# Fitting a minibinder to a DUF538 family protein

The starting design is a 65-residue minibinder whose two helices and acidic connecting loop lie against a DUF538 family protein from Pentapetalae.

Target: MAEKEGAIVKKGHEEGLKMALSLLEEYQLPAGLLPLADVIEVGFVKTTGYMWILQTKKVEHSFKMISKLVSYGAEITGYVEKKRIKKLKGVKAKELMLWPPVGDISVDDSPTGKIHFKSLAGITKTFPVEAFAAGQKGSRGATIKLSPCGGTSSTENCKSVDNMKSDNATATEL

Starting design: QHMSKAEKIMFTLTEIRLARRRYIRKKNGEEDEDEDEDENFHTLEDYEDYLRQLFRYLRYLLNSQ

Predicted starting complex, target first:
């Protein structure tokens, strides 16, 4: 409760998702890091970086480039700062038949192109940052060769793709 | 990624060791000088839930052919 004081709150899926994506962009985090489905509400306290996300139910998303399944709970909370989310709750990354909670996500300051996930046990897993680019329809939707703008049905007209072209051109394939 | 049964067991045991150490320290109110203060936010329930998964998985591995 006290963590939410002074928050900007957006209710509903469209406004909530817009806010979440805007926060990722502002803090230099990959646009596809939070593949939310049916957002109820997103709140953010600018002074502390506290963020909460409510969605109707848990979402499991497959990041195909790295063959990782990540679970995004109905409630996600954390503290957002430049290139990092600290004290993260509500996110778990599958390892074998286990779901270790992820507590910290960070992007390197230098142009290494790496993003790091730290689990509750303190183990860090490192991935290429492009694995979390805005692939609108990961394993749940159509192929990622579709336009990164909108869903599979509307598509195209996306400028943000230029920010990801340094990864590889094959993102348009398949 | 194909891991052998032995590799899966070793991974699981390592995870148990690391998570259990953090759980016990937190339960006892002990501070670890090497632990980042931002990492000490997980609850006792978070550790208990994960440790239950780990022991269940270890049992599965040891009982599988």
């Amino acid at each position: 409760m006290a963590e939410k004081e002074g928050a900007i709150v957006k209710k509903g899926h469209e406004e909530g998702l817009k806010m979440a994506l805007s926060l990722l962009e502002e803090y230099q985090l990959p646009a596809g890091l939070l593949p939310l489905a049916d957002v109820i509400e997103v709140g953010f306290v600018k002074t502390t970086g506290y963020m909460w996300i409510l969605q109707t139910k848990k979402v499991e998303h497959s990041f195909k480039m790295i063959s990782k399944l990540v679970s995004y709970g109905a409630e996600i909370t954390g503290y957002v700062e430049k290139k990092r989310i600290k004290k993260l709750k509500g996110v778990k990354a599958k390892e074998l038949m286990l779901w270790p909670p992820v507590g910290d996500i960070s992007v390197d300051d230098s142009p290494t192109g790496k993003i790091h996930f730290k689990s509750l046990a303190g183990i860090t897993k490192t991935f290429p940052v492009e694995a979390f680019a805005a692939g609108q329809k990961g394993s749940r939707g159509a192929t990622i060769k579709l336009s990164p703008c909108g869903g599979t049905s509307s598509t195209e007209n996306c400028k943000s793709v230029d920010n990801m072209k340094s990864d590889n051109a094959t993102a348009t394939e398949l | 990624q194909h891991m052998s049964k032995a590799e899966k067991i070793m991974f699981t045991l390592t995870e148990i060791r690391l998570a259990r150490r953090r759980y016990i320290r937190k339960k006892n109110g002990e501070e670890d000088e090497d632990e980042d203060e931002d990492e000490n936010f997980h609850t006792l329930e978070d550790y208990e839930d994960y440790l239950r998964q780990l022991f269940r998985y270890l049992r599965y591995l040891l009982n599988s052919q």

Binder residues F11, Y50, L54 and Y57 cover a largely hydrophobic target loop running from E95 to P101. Binder residues R22, H42 and Y47 meet the target's L120–A121 turn, while the connecting loop reaches several lysines. Below, positions up to 65 belong to the binder and higher ones to the target. All structures and effects come from computational prediction, and none has been confirmed by experiment.

## The helix faces and the acidic loop

Round 1 combines A19V, D36Q, E39Q and Y57W. A19 grazes L120 and A121, D36 grazes R84, E39 forms a salt bridge with K118, and Y57 covers L96, M97 and L98. The result is a large predicted loss. V19 settles against the turn, but the binder shifts, Q39 loses the bridge and W57 leaves L96, which may outweigh the added packing.

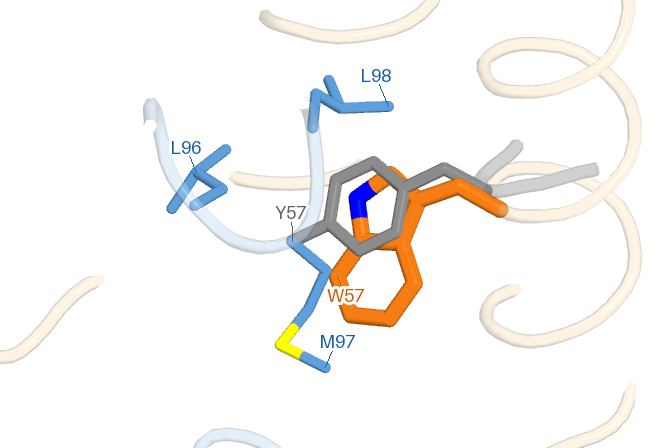
Y57W beside target L96, M97 and L98, with the old side chain gray, the new one orange and target residues blue. Here and below, any dashes link polar atoms that lie close in one sampled model; the description keeps to bonds found in a majority of the models.

Round 2 tries E15Y, D38L, Y47N and Y50W. E15 touches I123, D38 pairs with K86, and both tyrosines meet L120, with Y50 also spanning W99 to P101. The set is predicted to be very harmful. N47 loses contact, W50 moves toward L98 and A121, and the bridges to K86 and K118 disappear. Lost charge pairing and less cover for L120 are plausible causes.

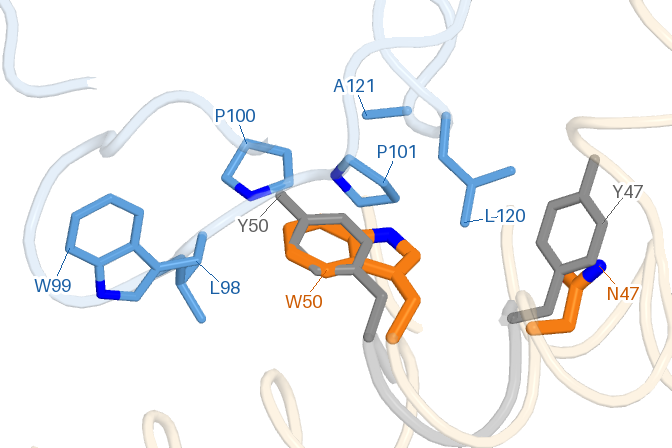
Y50W and Y47N near target W99, P100 and L120.

Round 3 brings E15K and A19P to the first helix, facing I123 and the turn, and D38E and E39D to the partners of K86 and K118. A large predicted loss follows, with no reliable placement of the binder. Proline may disrupt the helix.

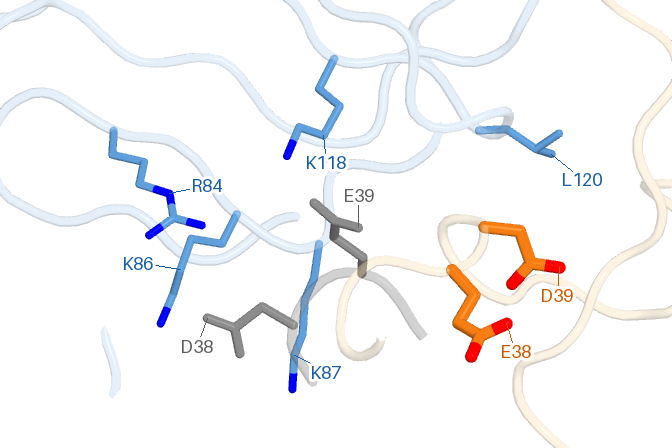
D38E and E39D overlaid on the earlier pose, near target K86 and K118.

Round 4 makes F11L, D38E, Y47F and Y50F. F11 rests on E95, L96 and L98, D38 bridges to K86, and the tyrosines share L120. These substitutions are predicted to be strongly harmful. The binding position becomes uncertain, so contacts cannot explain why such conservative changes cost so much.

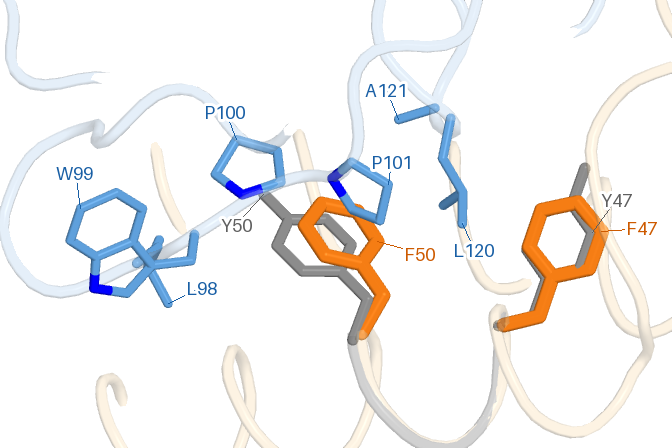
Y50F and Y47F overlaid on the earlier pose, near target P100 and L120.

## The connecting loop and the target's K87–K89 stretch

Round 5 introduces A19I, D38W, F41H and Y50T. F41 lies against K87, L88, K89 and G103, while A19 borders the turn, D38 pairs with K86 and Y50 covers the target's prolines. The predicted loss is large, and no dependable arrangement emerges. Removing both a salt bridge and the broad Y50 ring may contribute.

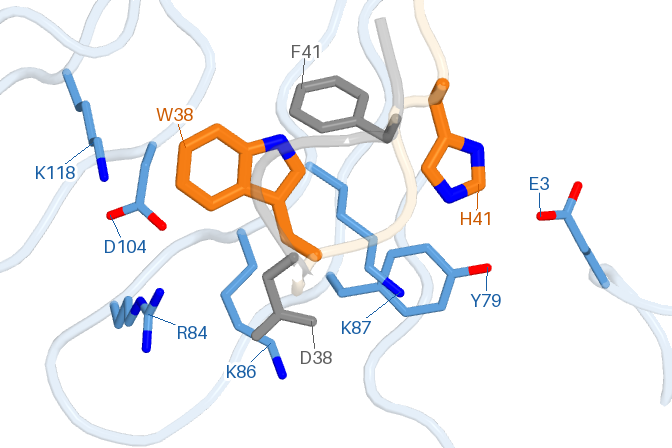
D38W and F41H with target R84, K86, K87 and K118.

Round 6 tests R22I, D38Q, F41L and H42M. R22 hydrogen-bonds to the L120 backbone, H42 touches L120, and D38 and F41 hold K86 through K89. The combination is predicted to be very harmful and leaves the docking unresolved. Isoleucine cannot supply arginine's hydrogen bond, nor glutamine a salt bridge, which could matter.

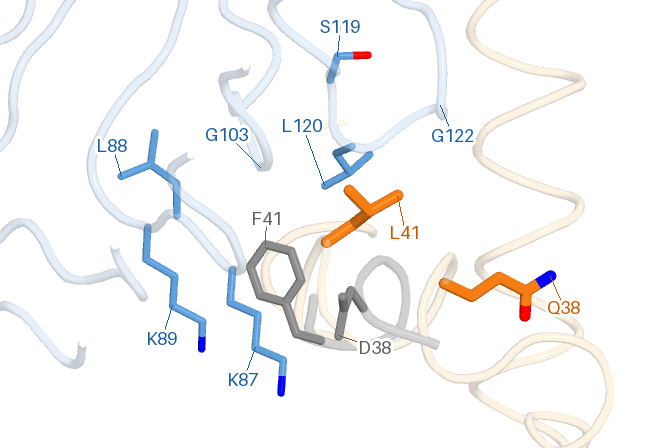
F41L and D38Q overlaid on the earlier pose, near target K87, L88 and K89.

Round 7 combines E39D, F41H, H42Y and L54A, whose original residues contact K118, the K87–K89 stretch, L120 and L98, respectively. This is a predicted gain, and the variant replaces the starting design as the current lead.

In a shifted pose, H41 stays against K87 and K89 and hydrogen-bonds to the L88 backbone. Y42 bonds to the backbones of G103 and L120. A54 still reaches L98, D39 has no lasting contact, and D46 gains a bridge to K89. Polar rings probably suit this site because they can both pack and satisfy exposed backbone groups, though no single substitution is isolated.

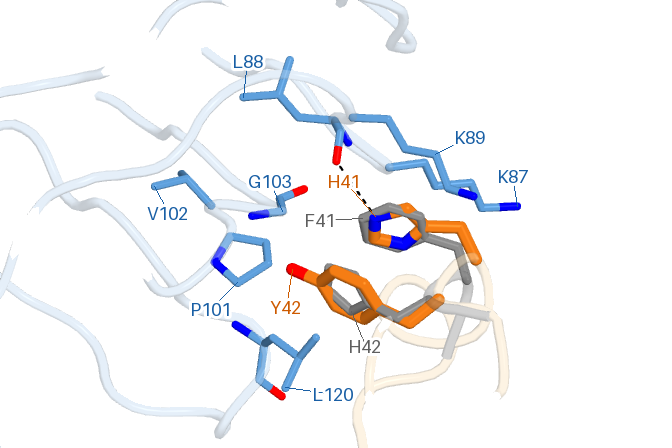
F41H and H42Y near target L88, G103 and L120, with the old binder overlaid on the new pose.

Round 8 applies M3I, E15V, Y42R and D46Y to the current lead. M3 touches L96, E15 now touches L98, Y42 bonds to G103 and L120, and D46 pairs with K89. The predicted loss is large, and the binder has no trustworthy position. Adding positive charge and removing negative charge near target lysines may be unfavorable.

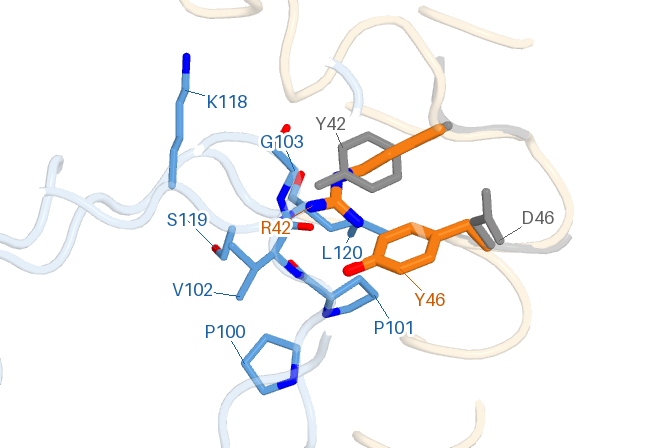
Y42R and D46Y overlaid on the earlier pose, near target G103, K118 and L120.

## The first helix and the L120–A121 turn

Round 9 makes A19V, R25Y, N40L and F55Y. A19 only brushes the turn and N40 brushes K87, while R25 and F55 have no persistent target contact. The set is predicted to be helpful, and all four substitutions join the current lead.

Of the new residues, only V19 keeps contact with the target, nestling against L120 and A121. The pose shifts, D36 bridges to K118, and R22 regains the L120 backbone bond lost in round 7, although D38 nears the like-charged D104. Valine may fill a small gap, but its presence in round 1 shows that it guarantees no gain.

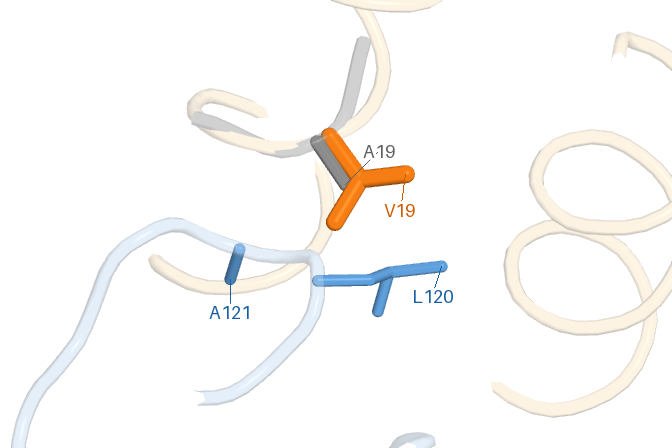
A19V beside target L120 and A121.

Round 10 tries Q1H, R22F, D38Y and A54L. Q1 is free of the target, R22 bonds to L120, D38 now pairs with R84, and A54 touches L98. The outcome is a predicted loss. F22 rests on A121, Y38 on K118 and L54 on L98, but the R22 bond and the D36 and D38 bridges vanish. The new packing seems not to repay those polar contacts.

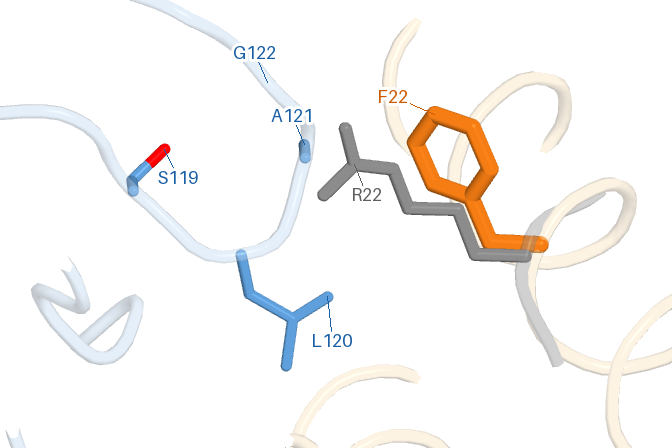
R22F beside target L120 and A121.

Round 11 introduces K8L, R22M, D46G and A54E. K8 lies on L96, R22 bonds to L120, D46 now skims L120, and A54 meets L98. The group is predicted to be severely harmful, yielding no credible complex. Glutamate may be poorly suited beside a leucine, and glycine may loosen the second helix.

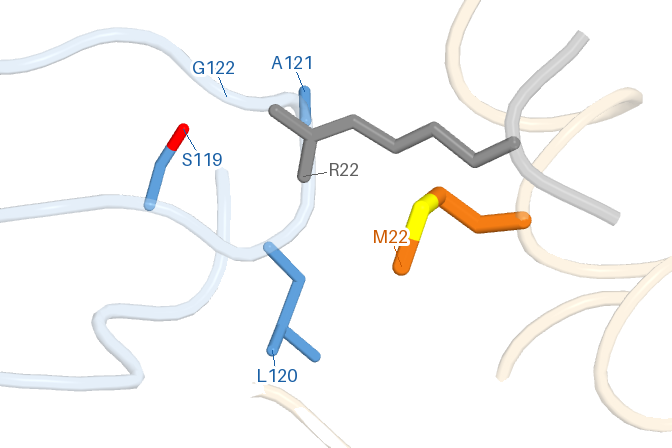
R22M with target S119 through G122.

## The aromatic residues around L120 and P100

Round 12 combines F11L, E15S, Y42H and Y57K. F11 covers E95 and L96, E15 makes only glancing contacts, Y42 bonds to G103 and L120, and Y57 spans L96 to L98. A large predicted loss results. The binder shifts, H42 keeps the L120 bond but misses G103, L11 retains only L96, and K57 only M97. Histidine may be too short to link both backbone sites, and the hydrophobic loop also loses cover.

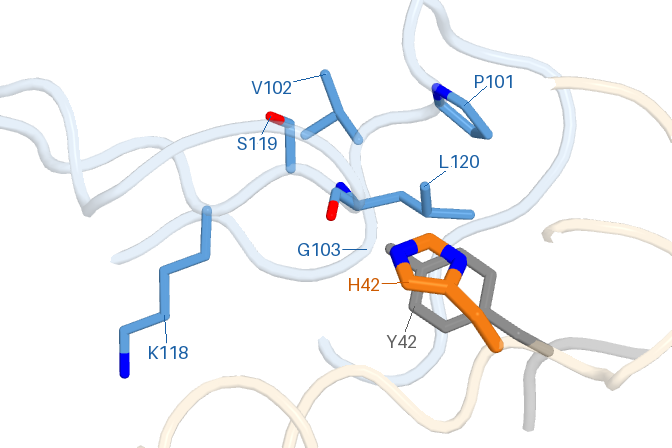
Y42H near target P101, G103 and L120.

Round 13 tests F11N, D39Y, Y42M and Y50P. F11 touches E95 and L96, D39 bridges to K118 in the current lead, Y42 links G103 and L120, and Y50 covers L98 to P100 and L120. The change is predicted to be highly harmful, and placement becomes unreliable. Stripping three interface rings while putting proline in a helix is a likely explanation.

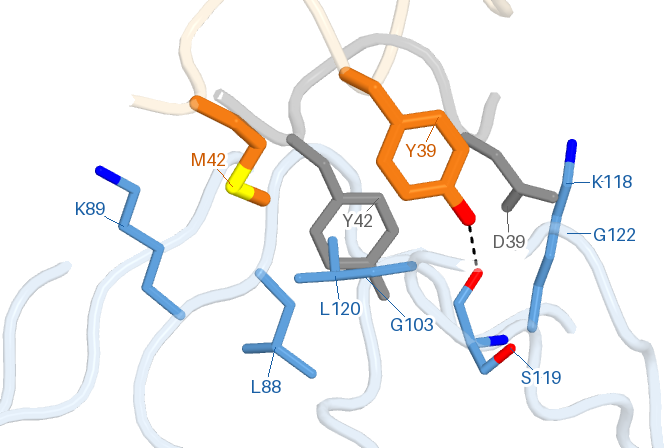
Y42M and D39Y with target G103, K118 and L120.

Round 14 makes Q1M, E15Y, D38K and Y50L. Q1 has no stable partner, E15 skims P100, A121 and I123, D38 pairs with R84, and Y50 sits between the hydrophobic loop and L120. The predicted loss is large. Y15 gains packing on L98, P100 and A121, but L50 reaches only P101, the R84 bridge goes and V19 leaves the turn. The shifted binder appears to give up more than it gains.

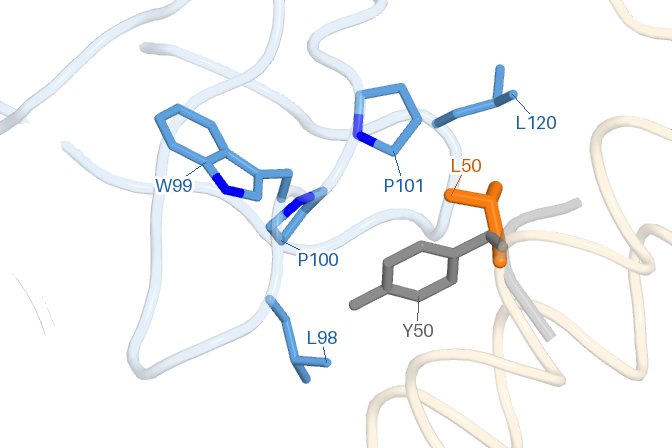
Y50L beside target L98 through P101 and L120.

## The L96–L98 patch and the first helix

Round 15 tries M3L, F11Q, V19I and Y57K. M3, F11 and Y57 converge on L96, while V19 rests on the turn. Together these are predicted to be very harmful. I19 keeps valine's contacts, but L3 and Q11 disengage and K57 loses M97, suggesting that this patch needs broad nonpolar cover.

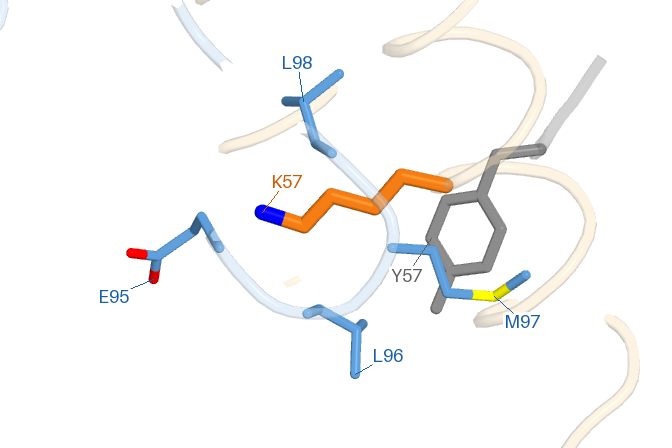
Y57K beside target E95 through L98.

Round 16 brings K8R, F11P, E15P and Y57F. K8, F11 and Y57 all touch L96, and E15 sits at the edge of contact. The variant shows a large predicted loss and cannot be placed with confidence. Two prolines probably distort the first helix, so little can be learned about Y57F itself.

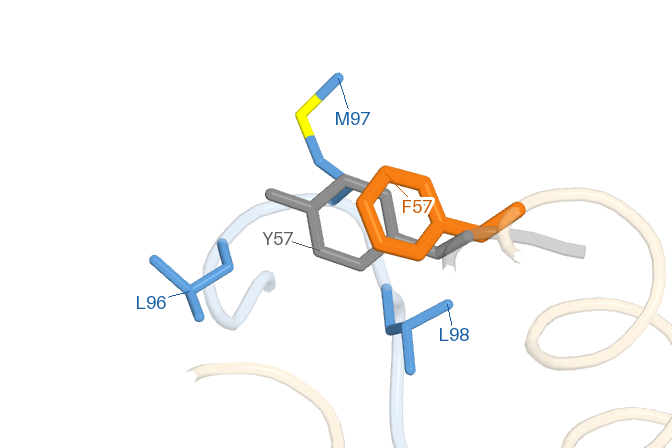
Y57F with target L96, M97 and L98.

Round 17 combines K8V, V19L, R22H and E37M. K8 touches L96, V19 and R22 hold the turn, and E37 grazes K87. This set is predicted to be strongly harmful. V8 keeps L96 and M37 finds L120 as the binder shifts, but H22 disengages, L19 loses A121, and L18 leaves A121 and I123. The first helix seems to lose its seat on the turn.

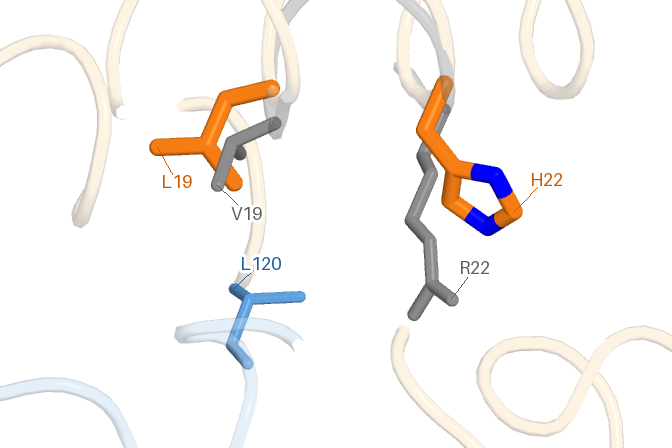
R22H and V19L near target L120, with the old binder overlaid on the new pose.

## The interface as a whole

The best design carries E39D, F41H, H42Y and L54A from round 7, plus A19V, R25Y, N40L and F55Y from round 9. It is a predicted gain over the start, with a confidently modelled interface.

Final design: QHMSKAEKIMFTLTEIRLVRRRYIYKKNGEEDEDEDEDDLHYTLEDYEDYLRQAYRYLRYLLNSQ

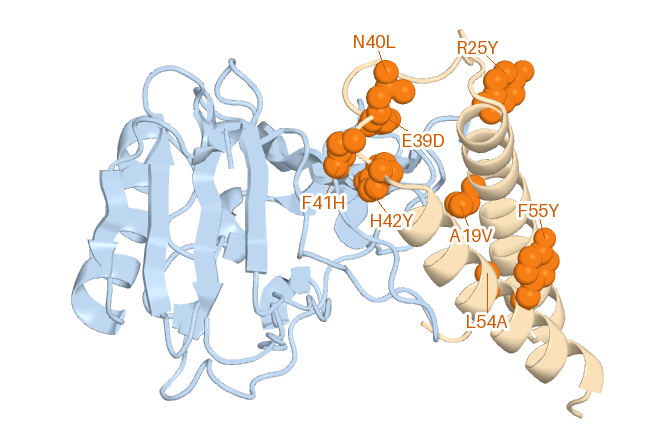
The final complex, with the target pale blue, the binder pale orange and side chains that differ from the start as orange spheres.

Because substitutions came in groups, preferences at single positions are inferences. The predictions favor aromatic F11, Y50 and Y57 over the target's hydrophobic loop, with alanine sufficient at 54. At the turn, they favor Y47 and a compact hydrophobic residue such as V19. Exposed target backbone suits the hydrogen-bonding side chains of R22, H41, Y42 and Q53, while aspartates at 36, 38 and 39 complement target R84 and K118. The predictions argue against putting proline in the helices, replacing the interface rings with smaller or flexible side chains, and trading R22 or the loop's acids for hydrophobic bulk.